The target is a flavoprotein from Acinetobacter.

Target sequence: MIEPTNVTLEKHPFFHKSISFDFHGKIIQSKEIESQNFSAKNVAIIGTDQNTVTHLNSICNSAESVVVFQIKPKYILPKTDKLFQKFIHPLFTRNKRFLNQRIKSITSLRFLENKVINDWLRKQLSPNIANIPKKFLRSDDYYTALQSKNCRLITWPIKKVVKKQLTCMDNSSYPADIIILSEHEID

Starting minibinder sequence: MNLENFTDFALDALLAITNWALRAGARQRANGFAGVDEDDIITDDDVRFLRRLRRAIRREIRRHAQQ

Modelled complex:
């Protein structure tokens, strides 16, 4: 019997078309994070969604290692960003959708720059401001968690997942007891 | 306009947003507002407000740097 999760993972755009897939660990959806014990486990997170962003810090604090495989960088806002609600002017009070999306995009990019000093990491986490974002994620501690000593960001594709190991296209390999699947978005 | 309670991050973000909005307004005018939703028009009153806001933000950033 083929488990539905393994078939779904094989069709995921982040994986190579001819992926070798025989994973011997546990695969969970991001909405299941709160019910999972990560203590002393090697954890791989595939993609970026609100649940994985919300929980990365707590996962890093309990897991042996965490590898985040970023498909595309997402806009991350702090939980509170009421910068413009303090101004009484029609430009800010009308809550225009186009303007509001640009305000959020710019705020997110400044938040990233404020939190991530390392030049390479900041570039990997930077969304393209020219694209109209589909949604904005919220977290005060996602970027700090990504800079934890036991956390790594990987931005290139996985070519095989065999036993308890993920191997990327550059032949680097990462152990995993648990794979967490973010909700897949078509960008 | 009172910006004394804004953090350095908030002032930085607000300045970047204000500059973007001023450039957006200039682009709208240069393009004759072609393809611009009526709700997204940055008016002459908006431009005057944004310029005043930018001056205030720059003053507050300077004040923070001198402390």
């Amino acid at each position: 019997m083929i488990e539905p999760t393994n078939v779904t993972l094989e069709k995921h755009p982040f994986f190579h078309k001819s992926i070798s897939f025989d994973f011997h660990g546990k695969i969970i959806q991001s909405k299941e994070i709160e019910s999972q014990n990560f203590s002393a486990k090697n954890v791989a997170i595939i993609g970026t969604d609100q649940n994985t962003v919300t929980h990365l810090n707590s996962i890093c604090n309990s897991a042996e290692s965490v590898v985040v495989f970023q498909i595309k960088p997402k806009y991350i806002l702090p939980k509170t960003d009421k910068l413009f609600q303090k101004f009484i002017h029609p430009l800010f009070t009308r809550n225009k959708r186009f303007l509001n999306q640009r305000i959020k995009s710019i705020t997110s990019l400044r938040f990233l720059e404020n939190k991530v000093i390392n030049d390479w990491l900041r570039k990997q986490l930077s969304p393209n401001i020219a694209n109209i974002p589909k949604k904005f994620l919220r977290s005060d501690d996602y970027y700090t968690a990504l800079q934890s000593k036991n956390c790594r960001l990987i931005t290139w594709p996985i070519k095989k997942v065999v036993k308890k190991q993920l191997t990327c296209m550059d032949n680097s390999s990462y152990p995993a007891d648990i794979i967490i699947l973010s909700e897949h978005e078509i960008d | 306009m009172n910006l004394e309670n804004f953090t350095d991050f908030a002032l930085d973000a607000l300045l970047a947003i204000t500059n973007w909005a001023l450039r957006a307004g200039a682009r709208q005018r240069a393009n004759g507002f072609a393809g611009v939703d009526e709700d997204d028009i940055i008016t002459d009153d908006d431009v005057r407000f944004l310029r005043r806001l930018r001056r205030a933000i720059r003053r507050e950033i300077r004040r923070h740097a001198q402390q």

All structures and binding outcomes described here are computed predictions, and none has been measured.

The first design combines F6Q, A13Y and L53D, and the result is a large predicted loss. In the starting binder, loop residue Phe6 lies against the target's Lys86 and Phe87, and Leu53 in helix 2 also meets Phe87. Ala13, in helix 1, just grazes the target's Leu83, Ile106 and Arg110. The edited binder cannot be placed reliably, so its contacts are unknown. Polar replacements may strip the hydrophobic cover from Phe87, and tyrosine may be too bulky for position 13, but these effects cannot be separated. The starting design remains the running best.

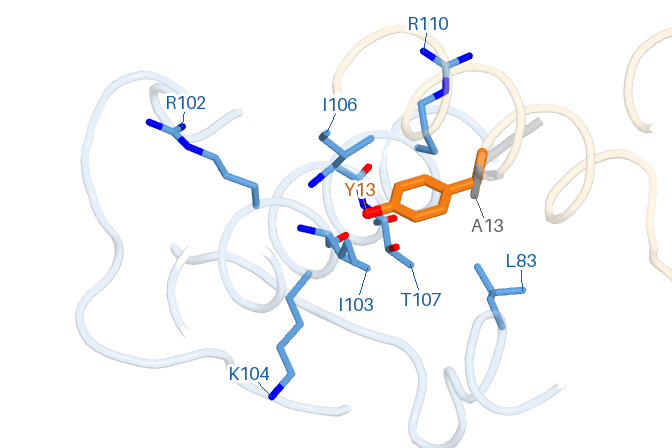
A13Y, with the variant laid onto the earlier pose, shows the old side chain in gray, the new one in orange, and target residues including Leu83, Ile106 and Arg110 in blue. Throughout, dashed lines are the polar contacts of just the one model drawn; the description keeps to bonds found in a majority of the models.

A13D alone also brings a large predicted loss. The alanine's light contacts give way to a complex with no dependable arrangement. Although the target's Arg110 might seem a partner for aspartate, Leu83 and Ile106 make the site partly hydrophobic. A larger, charged group there probably costs both room and contact with water.

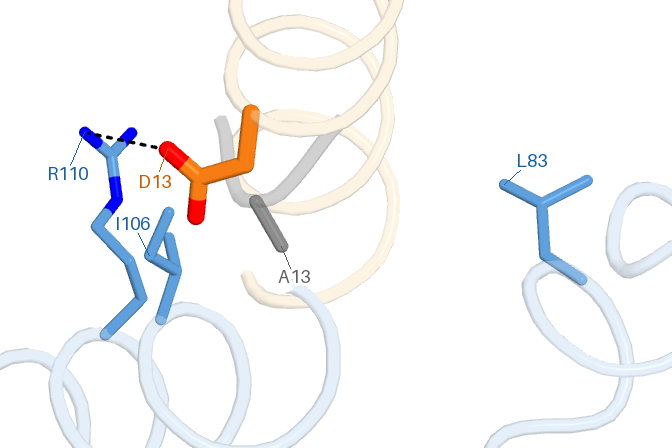
A13D is shown with the target's Leu83, Ile106 and Arg110.

Next, F49I in helix 2 gives a large predicted loss. The binder's Phe49 rests against the target's His89 and Phe92, whereas isoleucine only brushes His89. Other contacts rearrange: binder residues Ile17 and Leu50 pick up Phe92, but Leu14 and Ile17 lose the target's Phe84, and Leu3 loses Phe87. A shorter, branched side chain seems unable to replace the broad aromatic ring, which may help seat both helices.

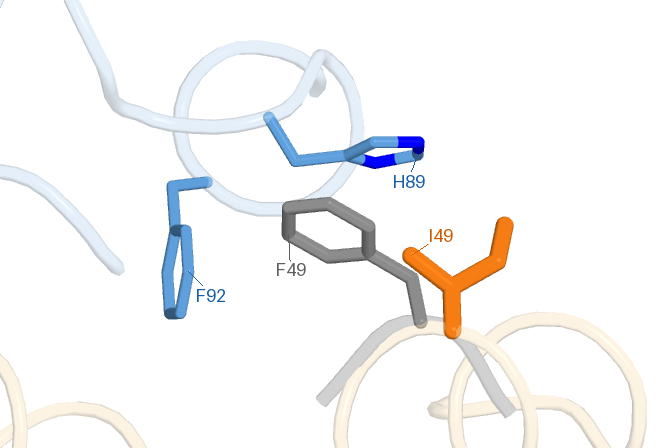
F49I is shown beside the target's His89 and Phe92.

With A24L, in helix 1, the design makes a predicted gain. Ala24 has no lasting contact with the target, while leucine reaches just far enough to graze the target's Phe98 and Leu99. The binder's Trp20, a helical turn away, already lies against both, so leucine plausibly extends an existing hydrophobic patch. The new contact is light and may not be the whole explanation. A24L is carried forward in the new running best.

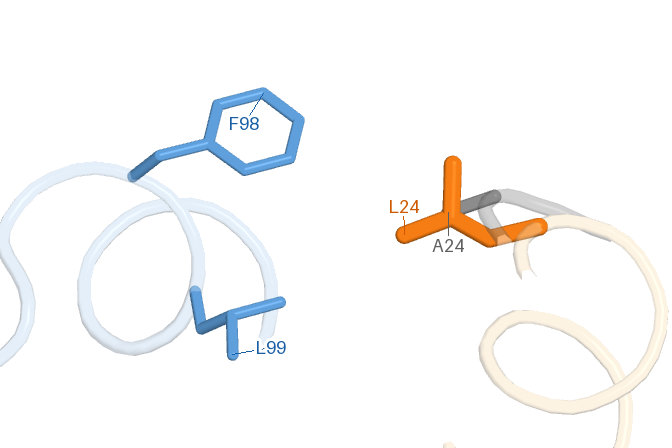
A24L is shown with the target's Phe98 and Leu99.

Adding L3A, A16I and I17V together produces a large predicted loss. Beforehand, the binder's loop residue Leu3 contacts the target's Phe87. In helix 1, Ala16 meets the target's Arg110, and Ile17 sits among Phe84, Ile103 and Ile106. Afterwards, the modelled complex is too uncertain to read. Trimming two hydrophobic side chains while enlarging another could spoil the fit, but no single edit can be blamed.

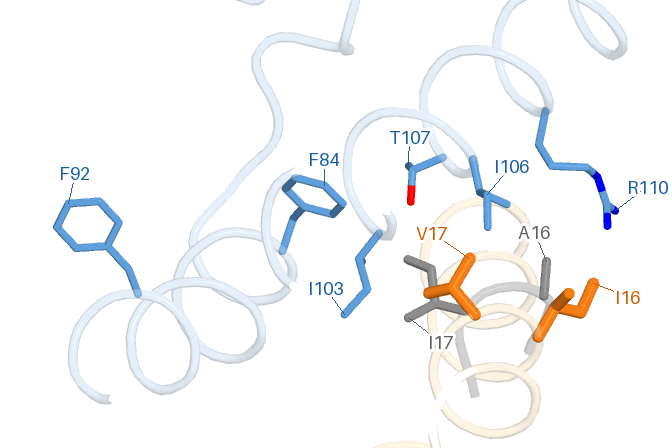
I17V and A16I are shown among target residues including Phe84, Ile103, Ile106 and Arg110.

The design with L14V, A16V and D46T comes out as a predicted loss. In helix 1, Leu14 lies against the target's Phe84 and Phe87, while Val14 only skims Ile88. Val16 keeps alanine's contact with the target's Arg110 and adds Ile106. In helix 2, Asp46 contacts the target's His89 and Leu91 and forms a salt bridge with Arg94, whereas Thr46 makes only faint contact with Pro90 and Leu91. New contacts appear from binder Ala21 to target Leu91 and from binder Phe49 to target Pro90, but they apparently do not make up for the lost packing and charge pairing.

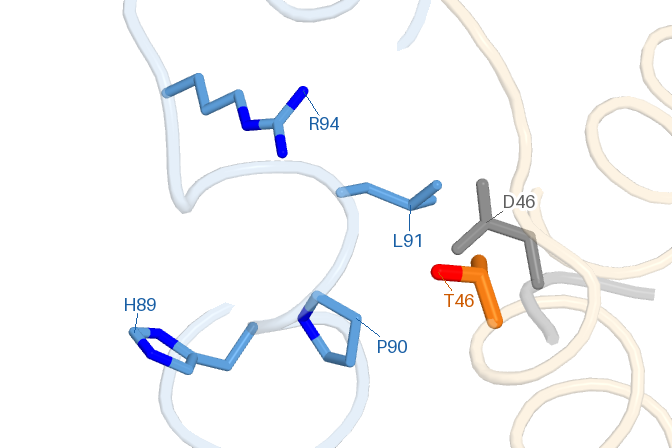
D46T is shown with the target's His89, Pro90, Leu91 and Arg94.

A13V on its own leads to a large predicted loss. In the running best, Ala13 sits against the target's Arg110. Valine keeps that contact and also reaches Phe84 and Thr107, so more contact need not mean a better fit. One reading is that helix 1 lies so close to the target here that extra bulk strains its seating. Valine also favors a helix less than alanine does.

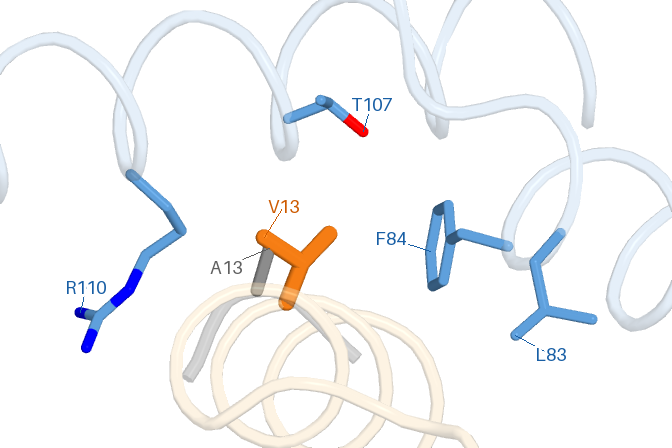
A13V is shown with the target's Leu83, Phe84, Thr107 and Arg110.

For L50R, in helix 2, the outcome is a large predicted loss. Leu50 makes a hydrophobic contact with the target's Leu91, while arginine only brushes Leu91 and Asn95. Helix 1 is affected too: the target's Phe84 exchanges binder Ile17 for Ala10 and Ala13, and binder Asp12 comes near the target's Glu113, another negative charge. Placing a charge at this nonpolar contact appears to disturb the wider interface.

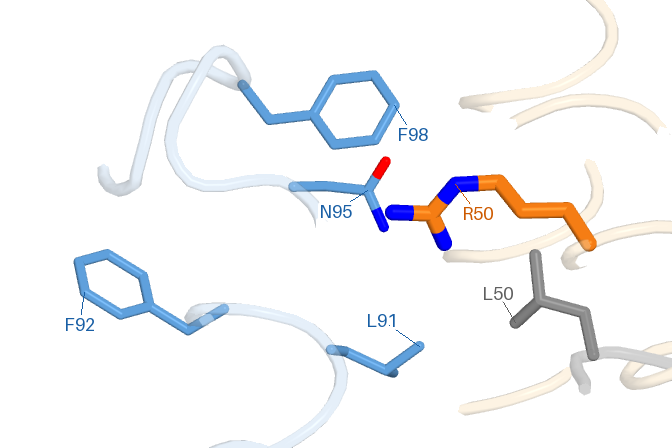
L50R is shown with the target's Leu91, Phe92, Asn95 and Phe98.

Together, E4S, I17V and R27Q yield a predicted gain. Binder position 4, in the opening loop, and position 27, in helix 1, make no persistent target contact before or after. Val17 retains isoleucine's contacts with the target's Phe84, Ile103 and Ile106, while binder Ala13 eases away from Arg110. These contacts do not explain the gain, and no one edit can take the credit. Valine is evidently acceptable at position 17 in this setting, despite its presence in an earlier losing combination. All three edits join A24L in the running best.

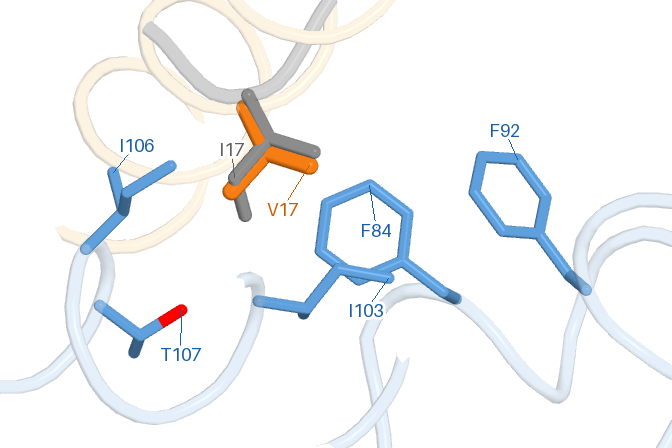
I17V is shown among target residues including Phe84, Ile103 and Ile106.

N5G leaves predicted binding about unchanged. Neither asparagine nor glycine at this loop position holds a contact with the target, which fits the neutral result. Elsewhere, binder Asp46 loses its contact with the target's His89 at no evident cost. The running best keeps Asn5.

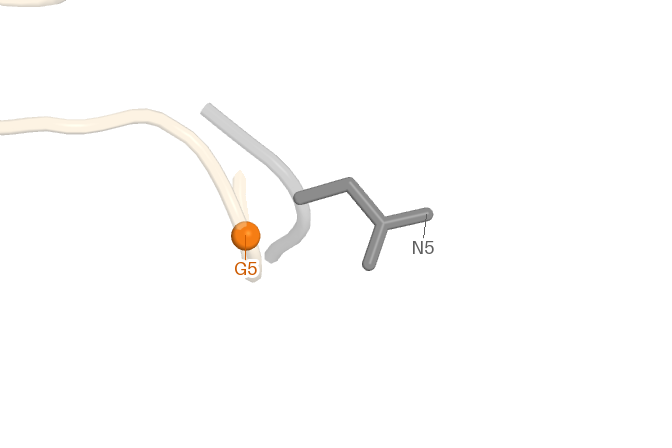
N5G is shown with no target residue near enough to draw.

Combining N5G with F6Y and A13V results in a large predicted loss. Gly5 stays clear of the target. Tyr6 keeps phenylalanine's contact with the target's Lys86 and forms a hydrogen bond to the backbone of Leu83, but gives up Phe87. Val13 presses on the target's Leu83, Thr107 and Arg110, which alanine only grazes. Binder residues Met1, Asp40 and Asp46 also lose their respective contacts with Phe87, Phe98 and His89. Crowding at position 13 is a reasonable suspect, although this design does not isolate it.

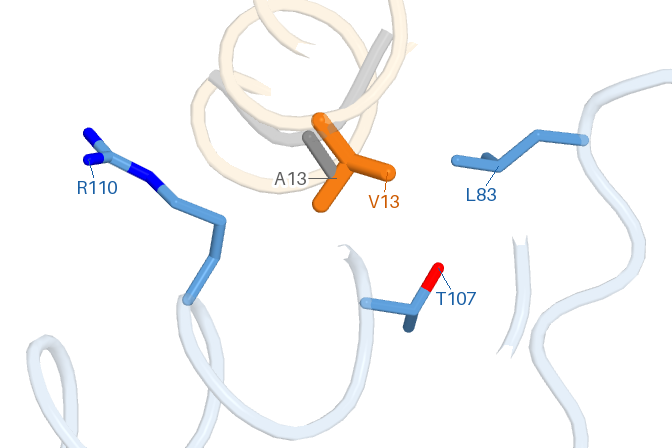
A13V is shown beside the target's Leu83, Thr107 and Arg110.

A related design carries N2D, F6Y and A13V, and it too shows a large predicted loss. Loop position 2 has no stable target contact as either residue. Tyr6 again bonds to the backbone of the target's Leu83, now leaning on that residue instead of Lys86 and Phe87. Val13 again meets Leu83, Thr107 and Arg110, while binder Leu14 loses Phe87 and binder Asp46 loses His89. The similar outcomes of these two designs point toward their shared edits, F6Y and A13V.

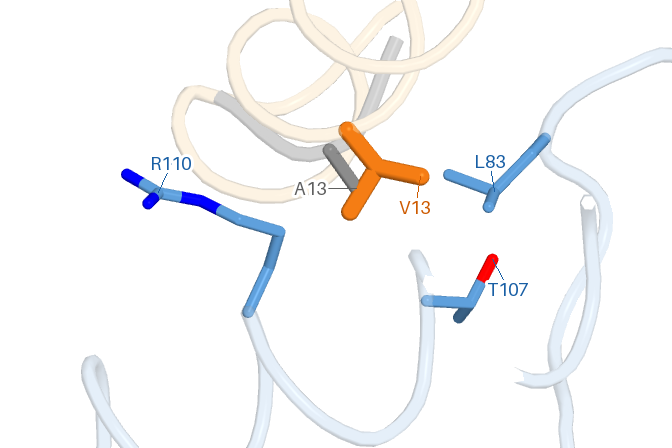
The A13V edit of this design is shown with the target's Leu83, Thr107 and Arg110.

When A13V is made alone on the current running best, which contains Val17, it gives a predicted loss. Alanine's glancing contacts with the target's Leu83, Thr107 and Arg110 become firmer, but binder Met1 leaves Phe87 and binder Asp40 leaves Phe98. Extra bulk here may shift the binder enough to loosen distant contacts. The loss is smaller than in the two preceding combinations, suggesting that their other edits add to the cost.

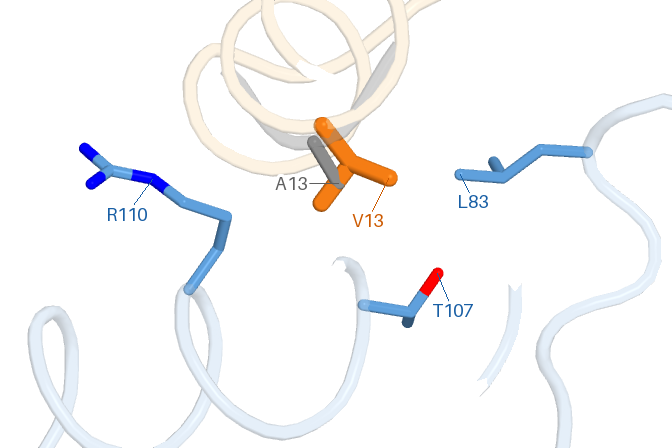
A13V as a single edit is shown with the target's Leu83, Thr107 and Arg110.

Taken by itself, D46T registers a predicted loss. Threonine still contacts the target's Leu91, but lacks aspartate's contact with His89 and its salt bridge to Arg94. A new contact between binder Asp39 and target Lys96 does not compensate. Since the His89 contact also disappears in the neutral N5G design, the missing salt bridge is the likelier cause.

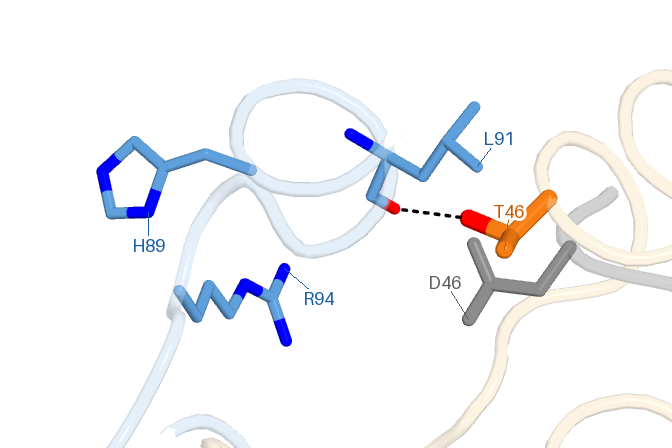
D46T is shown beside the target's His89, Leu91 and Arg94.

The single edit F6Y ends in a predicted loss. Tyrosine keeps the contact with the target's Phe87 and adds the hydrogen bond to the Leu83 backbone, but no longer lies against Lys86. Binder Asp39 again gains contact with the target's Lys96. In every design containing Tyr6, the hydrogen bond comes with the loss of some of phenylalanine's packing, so satisfying the hydroxyl may pull the ring from a better position.

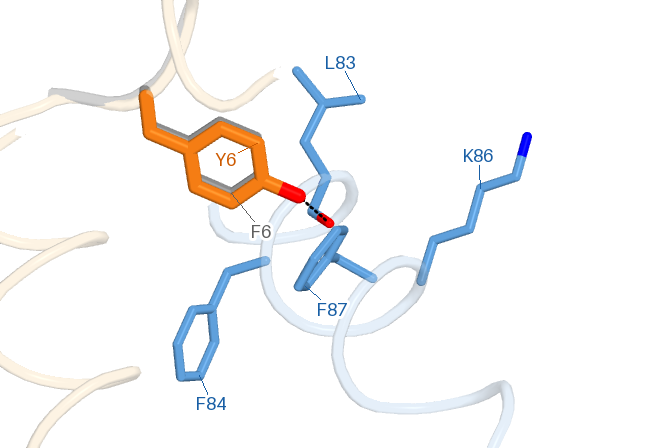
F6Y is shown with the target's Leu83, Phe84, Lys86 and Phe87.

The best design overall carries E4S, I17V, A24L and R27Q. It is a predicted gain over the starting binder, and its interface is modelled with confidence.

Final sequence: MNLSNFTDFALDALLAVTNWALRLGAQQRANGFAGVDEDDIITDDDVRFLRRLRRAIRREIRRHAQQ

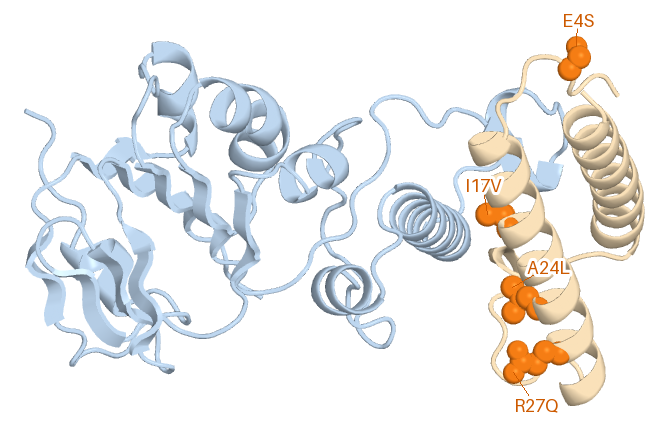
The whole final complex is shown with the target in pale blue, the binder in pale orange, and the side chains changed by E4S, I17V, A24L and R27Q as orange spheres.

For this target, the predictions favor a broad hydrophobic face supported by salt bridges. On binder helix 1, Leu14 covers the target's Leu83, Phe84 and Phe87, and valine or isoleucine at position 17 fits among Phe84, Ile103 and Ile106. Aromatic residues flank them: binder Phe9 meets Pro78, Arg110, Phe111 and Asn114, and binder Trp20 meets Phe98, Leu99, Arg102 and Ile106, though neither is tested by an edit. Leucine at binder position 24, near the target's Phe98 and Leu99, is the only edit to give a predicted gain alone.

Elsewhere on the binder, the predictions favor phenylalanine at position 6, against the target's Lys86 and Phe87, and at position 49, against Phe87, His89 and Phe92. Leucine suits position 50, beside the target's Leu91, while binder Met1, Leu3 and Leu53 complete the nonpolar cover of Phe87. Aspartate is preferred at position 46, where it pairs with the target's Arg94, and the unedited binder Asp12 pairs similarly with Arg110.

Binder position 13 does best as alanine, since every design with something larger there is a predicted loss. The predictions also argue against tyrosine at position 6, threonine at 46, isoleucine at 49 and arginine at 50. They favor extending the hydrophobic face at its edge while preserving the aromatic contacts, the charge pairs and the close fit of helix 1.